# Designing a minibinder against a Bacteroidales DUF4890 domain-containing protein

Target sequence: MNRIIITIAFVLAITAQYNTASAQKAQDRQAKREALAERQAKFIAKEMKMDATTSSKFMTTYLQCQKEMWSLGPKRPPQKKKEMTEEATEAAIKANFSHSHKILDIREKYYSEYRKFLSPKQIMRVYRLEKKMMDKLSTPKKGKKPSKKD

Starting binder: MFYYYYLLKALANSDAPLISRELRRKIRRVLDELENADDDDEEAFDEIEDKMDDLASELFEIVFNS

Every structure and binding outcome here is a computed prediction, with no experimental measurement behind it.

## p.Ala16Val, p.Phe45Ala and p.Val63Tyr

Problem: In the starting binder, our first lead, loop residue Ala16 touches target Ser138. In helix 3, Phe45 meets target Arg76, and Val63 meets target Met133, Lys136 and Leu137. Do these changes leave binding intact?

Solution: No, predicted binding is severely impaired, and the candidate finds no reliable placement. Losing one ring or crowding in another could be responsible, but the changes cannot be separated.

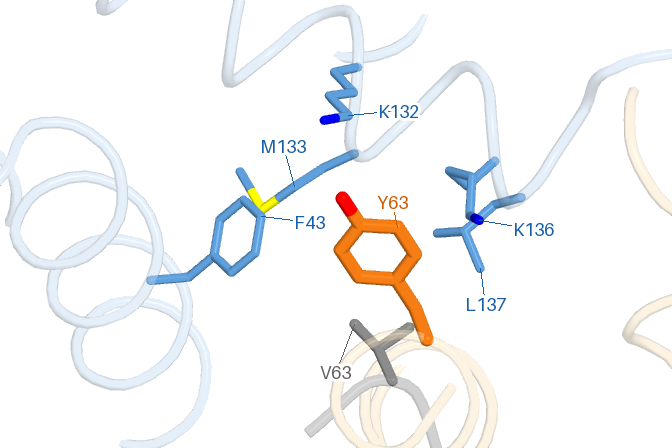
Binder p.Val63Tyr beside target Phe43, Met133, Lys136 and Leu137, with the old side chain gray, the new one orange and target residues blue. These views use one predicted model apiece and draw its polar contacts as dashes; the discussion ignores those that don't recur across predictions.

## p.Ala16Ser

Problem: Binder Ala16 rests against target Ser138. Is a serine variant a stronger or weaker binder than the current lead?

Solution: Neither; it is predicted to bind equivalently. Serine only brushes target Lys136, Leu137, Thr139 and Pro140, so its hydroxyl apparently adds little here. The lead stays.

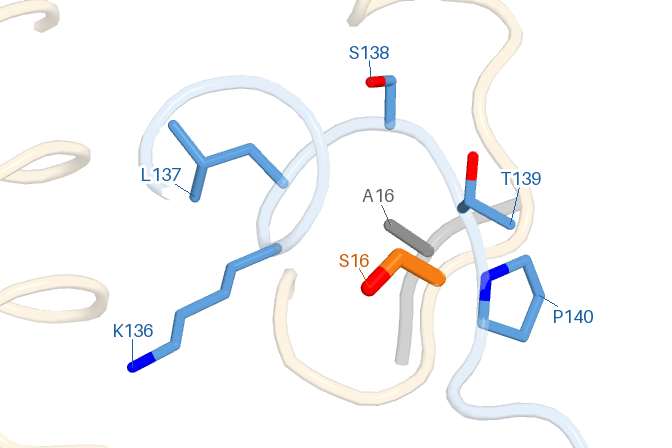
Binder p.Ala16Ser beside target Lys136 through Pro140.

## p.Tyr5Asn, p.Asp54Ser and p.Phe64Leu

Problem: Binder Tyr5, in helix 1, lies against target Pro74 and Pro77. In helix 3, Asp54 pairs with target Lys32, and Phe64 contacts target Leu36, Arg39, Gln40 and Phe43. What happens to binding?

Solution: It likely stays put, and the lead is unchanged. Asn5 and Ser54 contribute little contact, while Leu64 keeps target Arg39 and Phe43. The binder shifts, bringing its Phe2 onto target Trp70 and its Tyr6 onto target Met134 and Leu137, which may compensate.

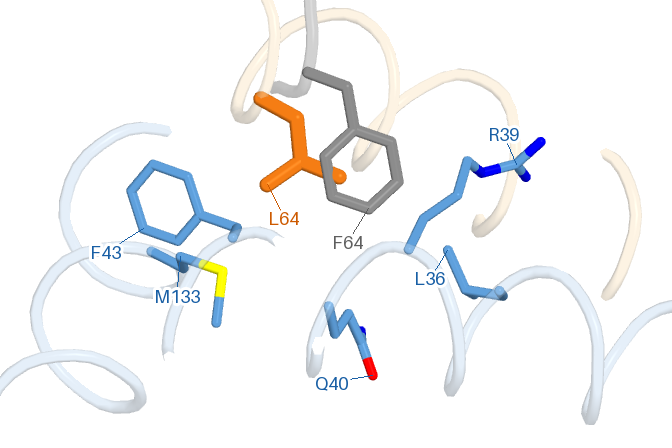
Binder p.Phe64Leu beside target Leu36, Arg39, Gln40 and Phe43.

## p.Phe2Lys, p.Leu34Met and p.Glu35Ile

Problem: Binder Phe2, in the opening loop, touches target Pro74. In helix 2, Leu34 meets target Pro77 and Gln79, and Glu35 forms a salt bridge and backbone hydrogen bond with target Lys80. Do the changes hurt binding?

Solution: Yes, predicted binding suffers. Lys2 reaches target Pro77, but Met34 and Ile35 only graze the target loop. Trading an acid for a hydrocarbon and adding a positive charge probably suits this basic loop poorly.

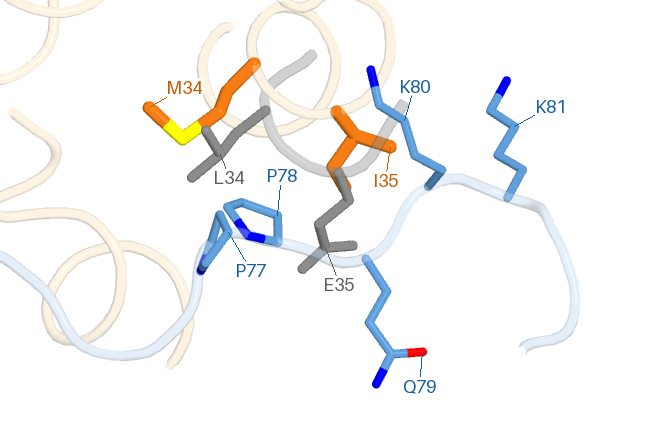
Binder p.Leu34Met and p.Glu35Ile beside target Pro77 through Lys81.

## p.Leu18Met, p.Ile19Leu and p.Asp53Asn

Problem: Binder loop residues Leu18 and Ile19 contact target Lys136 and Leu137, respectively. Asp53, in helix 3, lies against target Arg29 and forms a salt bridge with target Arg33. Does affinity improve?

Solution: No, predicted affinity drops. Met18 and Leu19 make only glancing contact, and neutral Asn53 touches target Arg33 without the charge pairing. Either loss could matter.

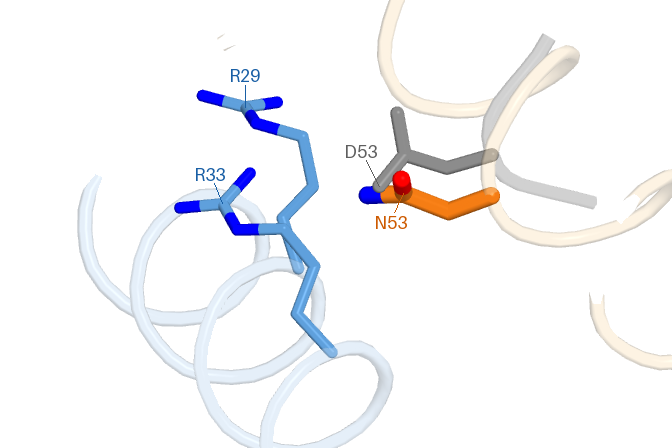
Binder p.Asp53Asn beside target Arg29 and Arg33.

## p.Leu34Tyr

Problem: Binder Leu34 rests on target Pro77, and its backbone hydrogen-bonds to target Gln79. What is the likely effect of tyrosine?

Solution: Likely a gain in binding, and this candidate becomes the current lead. Tyr34 keeps both contacts, also lies against target Gln79 and hydrogen-bonds to the backbone of target Pro77. A broad ring with a polar tip seems well suited to a proline-rich loop with exposed backbone.

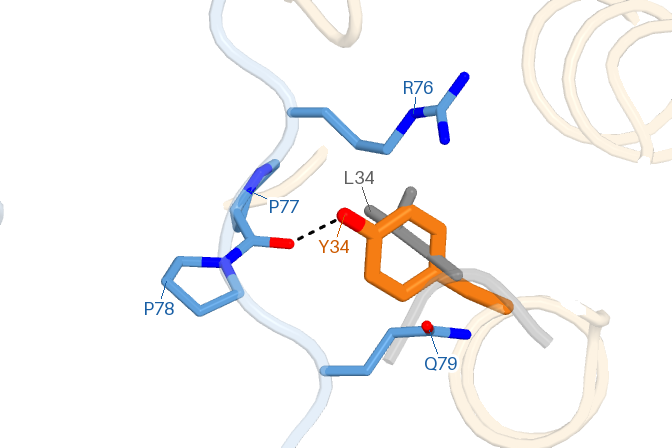
Binder p.Leu34Tyr beside target Arg76 through Gln79.

## p.Glu47Tyr

Problem: Binder Glu47, in helix 3, only brushes target Lys25. Does tyrosine leave binding intact?

Solution: No, it is predicted to impair binding. Tyr47 finds no lasting partner, and binder Leu18 loses target Lys136. The acid may have helped attract this positively charged target even without close contact.

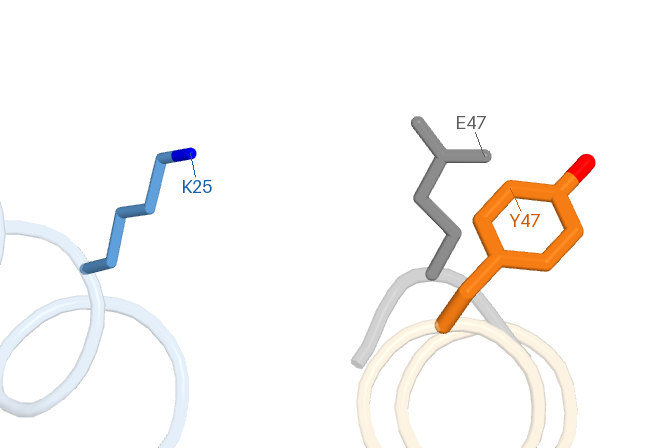
Binder p.Glu47Tyr beside target Lys25.

## p.Phe2Tyr

Problem: In the current lead, Phe2 lies against target Arg76. Is the tyrosine variant a stronger binder or a weaker one?

Solution: A weaker one, by prediction. Tyr2 makes no consistent contact, and binder Tyr3 and Tyr6 lose target Met69 and Pro77, respectively. As with lysine earlier, a more polar side chain may sit poorly here.

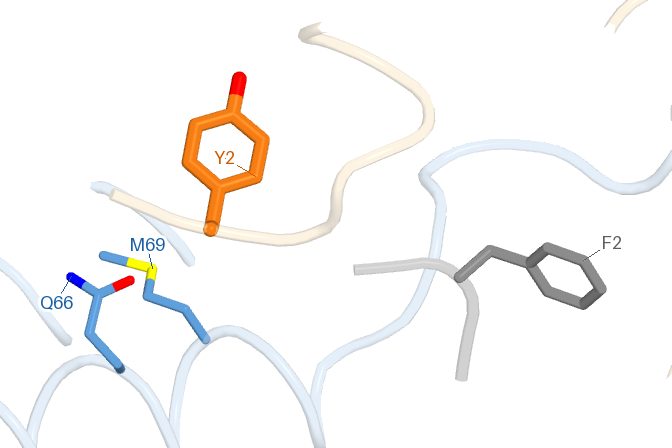
Binder p.Phe2Tyr with target Gln66 and Met69, the old binder superimposed on the new pose.

## p.Ser57Pro

Problem: Binder Ser57, within helix 3, grazes target Leu36. What happens to binding with proline?

Solution: It likely goes down sharply. Pro57 grazes the same residue, but contacts loosen at binder Tyr3, Tyr6 and Leu18. Proline cannot donate a backbone hydrogen bond, so it probably distorts a helix that carries much of the interface.

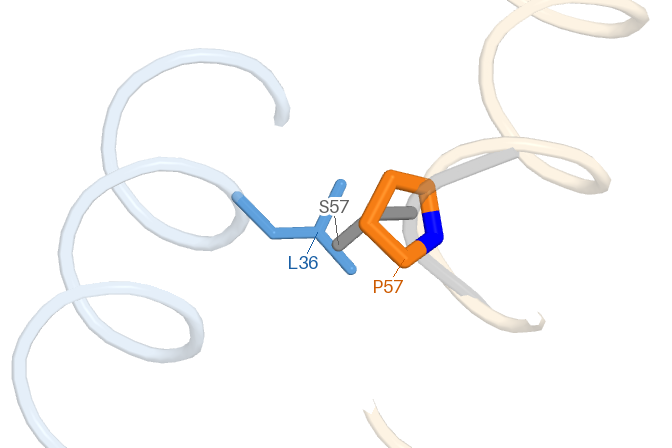
Binder p.Ser57Pro beside target Leu36.

## p.Tyr34Ile

Problem: Binder Tyr34 covers target Pro77 and Gln79 and hydrogen-bonds to both. Does isoleucine hurt binding?

Solution: Yes, modelled binding suffers. Ile34 retains the packing on target Pro77 and its own backbone bond to target Gln79, much as leucine did. The ring's extra surface and the hydroxyl's hydrogen bond are gone, suggesting that these give tyrosine its advantage.

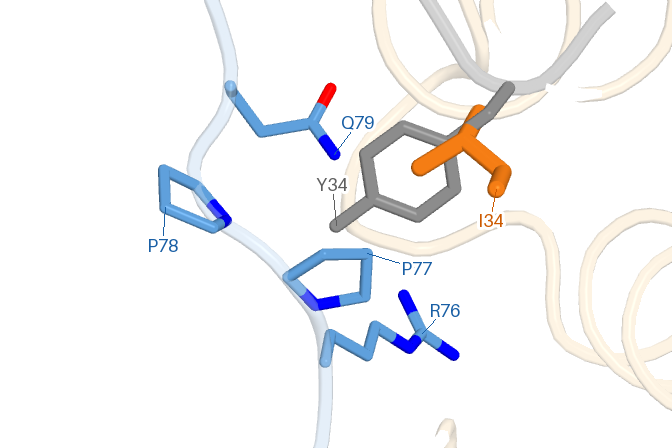
Binder p.Tyr34Ile beside target Arg76 through Gln79.

## p.Met1Tyr, p.Asp46Trp and p.Leu59Met

Problem: Binder Met1 touches target Trp70 and Gly73, and its backbone bonds to target Arg33. In helix 3, Asp46 has a backbone bond to target Arg29, and Leu59 meets target Leu137. Does affinity improve?

Solution: No, computed affinity drops. Tyr1 merely skims target Pro74, Trp46 lies on target Lys25 and Arg29, and Met59 keeps target Leu137. Losing the terminal contacts or an acid near basic residues may explain it.

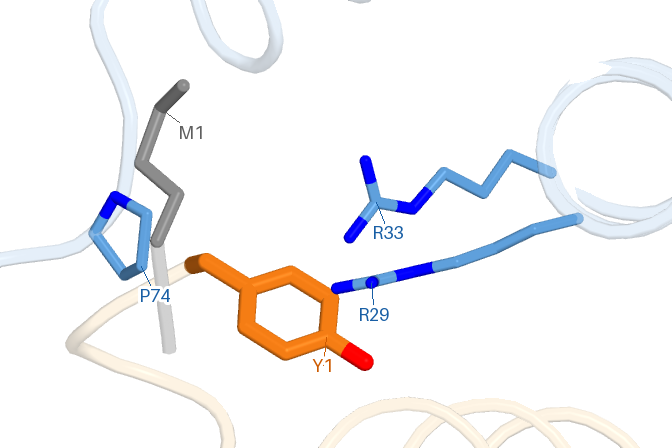
Binder p.Met1Tyr with target Arg29, Arg33 and Pro74, the old binder superimposed on the new pose.

## p.Phe64Tyr

Problem: Binder Phe64 nestles among target Leu36, Arg39, Gln40 and Phe43. What is the likely effect of adding a hydroxyl?

Solution: Likely a large loss in binding. Tyr64 hydrogen-bonds to the backbone of target Gln40 but loses target Leu36, and binder Phe60 loses target Gln40. Since leucine was tolerated alongside other changes, the site may accept a smaller nonpolar group more readily than a longer, polar one.

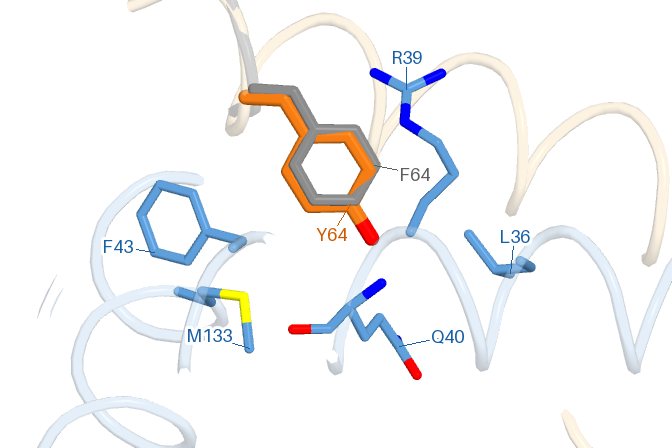
Binder p.Phe64Tyr beside target Leu36, Arg39, Gln40 and Phe43.

## p.Phe45Leu

Problem: Binder Phe45 lies against target Arg76. Does leucine leave binding intact?

Solution: No, predicted binding is impaired. Leu45 holds no stable contact, and binder Glu35 lets go of target Gln79. An aromatic face can attract arginine's flat, charged end in a way leucine cannot, which may be the difference.

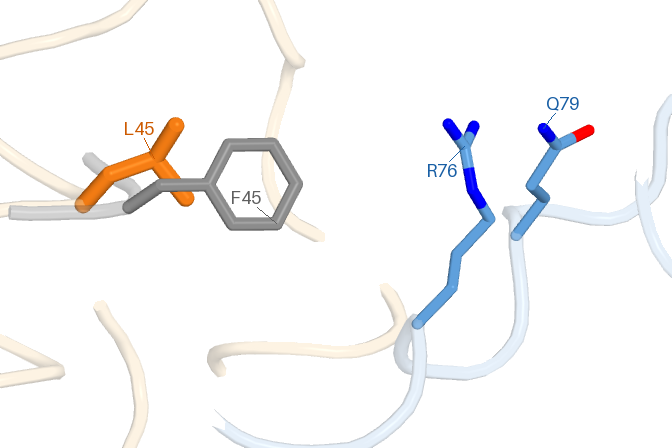
Binder p.Phe45Leu beside target Arg76 and Gln79.

## p.Glu49Trp

Problem: Binder Glu49, in helix 3, forms salt bridges with target Arg29 and Arg33. Is the tryptophan variant stronger or weaker than the current lead?

Solution: It is expected to bind more weakly. Trp49 contacts target Pro74 instead, and binder Tyr5 and Tyr6 lose target Pro77. The new packing apparently cannot replace two charge pairs.

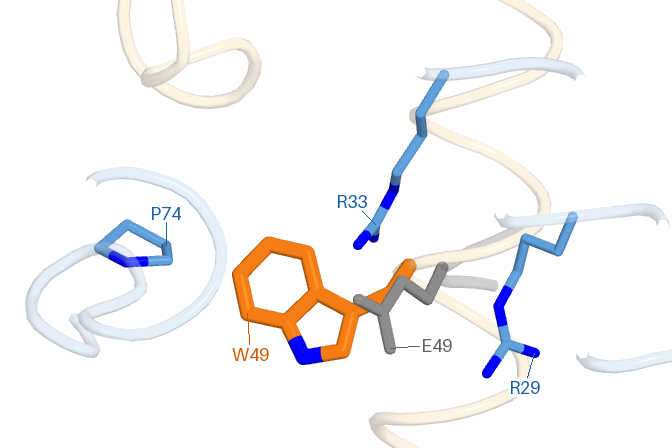
Binder p.Glu49Trp beside target Arg29, Arg33 and Pro74.

## p.Tyr3Val

Problem: Binder Tyr3, in the opening loop, hydrogen-bonds to target Gln66 and touches target Met69 and Trp70. What happens to binding with valine?

Solution: It likely goes up, making this candidate the current lead. Val3 sits against target Arg33 and Trp70, while binder Phe2 gains a backbone hydrogen bond with target Lys75. The smaller side chain may let this end of the binder settle more comfortably.

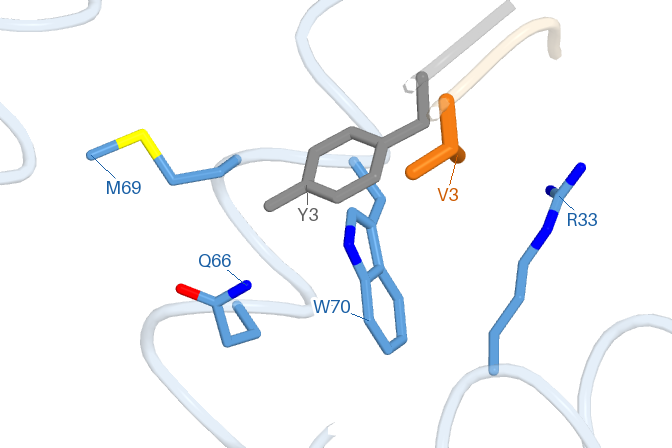
Binder p.Tyr3Val beside target Arg33, Gln66, Met69 and Trp70.

## p.Leu7Val

Problem: Binder Leu7, in helix 1, now only skims target Met134. Does valine hurt binding?

Solution: Yes, predicted binding suffers, although Val7 makes firmer contact with target Met134. The contacts do not explain this; valine's poorer fit to helical backbones is one possibility.

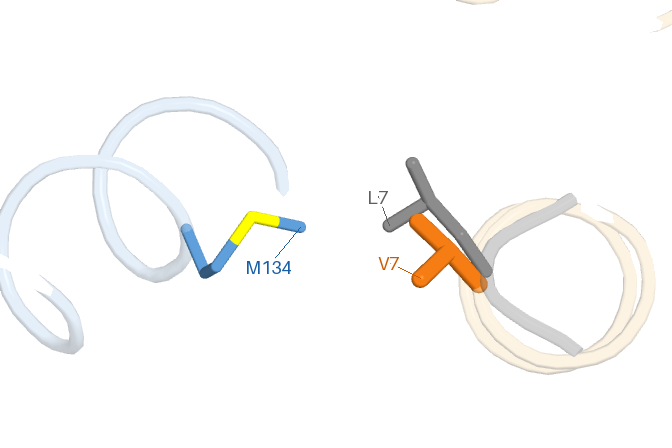
Binder p.Leu7Val beside target Met134.

## p.Asp15Pro, p.Ala16Ser and p.Glu35Asp

Problem: In the binder's loop, Asp15 grazes target Thr139 and Ala16 touches target Ser138. Binder Glu35 contacts and hydrogen-bonds to target Gln79 and Lys80. Does affinity improve?

Solution: Yes, predicted affinity improves, and all three changes enter the current lead. Pro15 meets target Pro140, Ser16 bonds to the backbone of target Lys136, and Asp35 keeps hold of target Lys80. Binder Ser14 also bonds to the backbone of target Leu137. Serine alone was neutral in an earlier lead, so proline may shape the loop for these bonds, though no single change can take the credit.

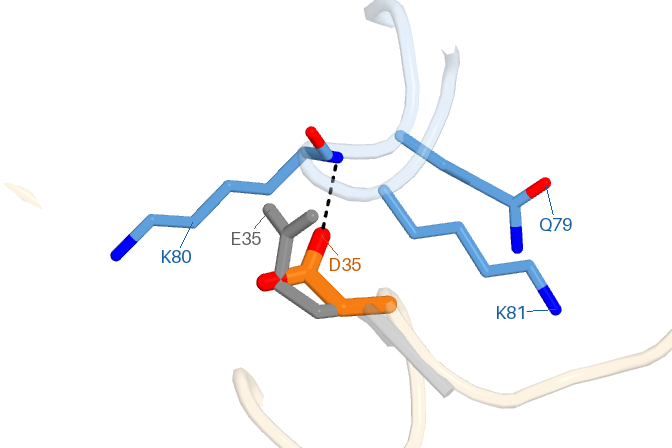
Binder p.Glu35Asp beside target Gln79, Lys80 and Lys81.

## p.Met1Ser, p.Phe60Gln and p.Val63Ala

Problem: Binder Met1 now touches target Ser71 and Lys75, with its backbone bonded to target Arg33. In helix 3, Phe60 meets target Leu36, Gln40 and Met134, and Val63 meets target Met133 and Leu137. What is the likely effect?

Solution: Likely a loss in binding. Ser1 keeps only the backbone bond. Gln60 and Ala63 gain hydrogen bonds but lose both target methionines, and binder Phe64 loses target Leu36 and Gln40. Reduced nonpolar packing is a plausible shared cause.

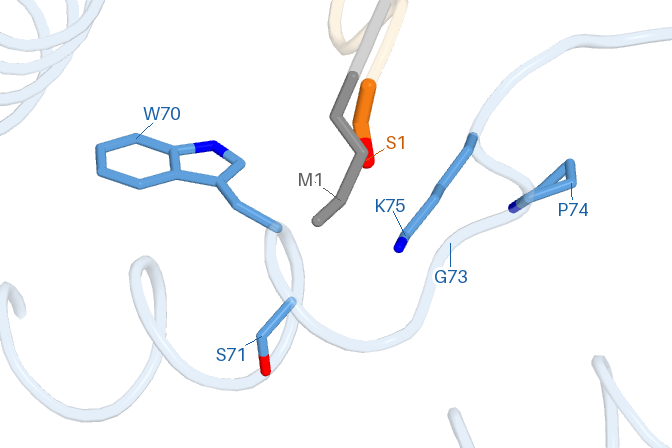
Binder p.Met1Ser beside target Trp70, Ser71, Gly73, Pro74 and Lys75.

## p.Phe45Glu

Problem: Binder Phe45 still rests on target Arg76. Does glutamate leave binding intact?

Solution: No, modelled binding is impaired. Glu45 pairs with target Lys80 instead, and binder Phe2 loses target Arg76 and Pro77. Together with the leucine result, this suggests that the ring matters more here than an added charge.

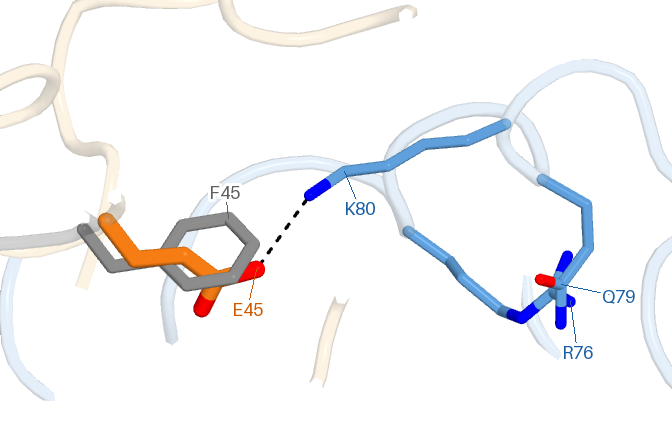
Binder p.Phe45Glu beside target Arg76, Gln79 and Lys80.

## The final design

The best candidate carries p.Tyr3Val, p.Asp15Pro, p.Ala16Ser, p.Leu34Tyr and p.Glu35Asp. It is predicted to bind far better than the starting binder, with a confidently modelled interface.

Final sequence: MFVYYYLLKALANSPSPLISRELRRKIRRVLDEYDNADDDDEEAFDEIEDKMDDLASELFEIVFNS

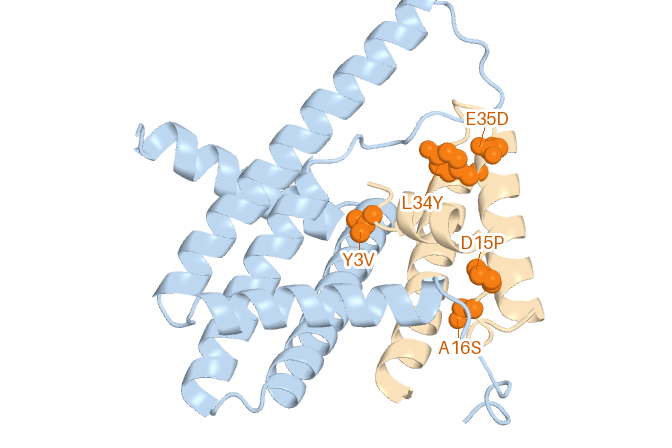
The final complex, with the target pale blue, the binder pale orange and side chains that differ from the start as orange spheres.

## What this target wants

Along the target loop from Arg76 to Lys80, the predictions favor aromatic binder residues: phenylalanine at 2 and 45, and tyrosine at 34, whose hydroxyl can reach the target backbone. Compact valine is favored over tyrosine at binder position 3, beside target Trp70.

Facing target Lys25, Arg29 and Arg33, they favor acids. Binder Glu49 has direct support, while Asp46, Asp50 and Asp53 form salt bridges in the final model. Even peripheral Glu47 appears worth keeping.

Against target Leu36, Phe43, Met133, Met134 and Leu137, they favor nonpolar side chains such as binder Phe60, Val63 and Phe64. Binder Pro15 and Ser16 fit the nearby target segment from Lys136 to Pro140, though their predicted benefit comes only as a set with Asp35.

The predictions argue against proline at binder position 57, valine at 7, an added hydroxyl on Phe2 or Phe64, and bulky rings in place of helix 3 acids. They do not favor a new hydrogen bond or salt bridge that comes at the expense of established packing.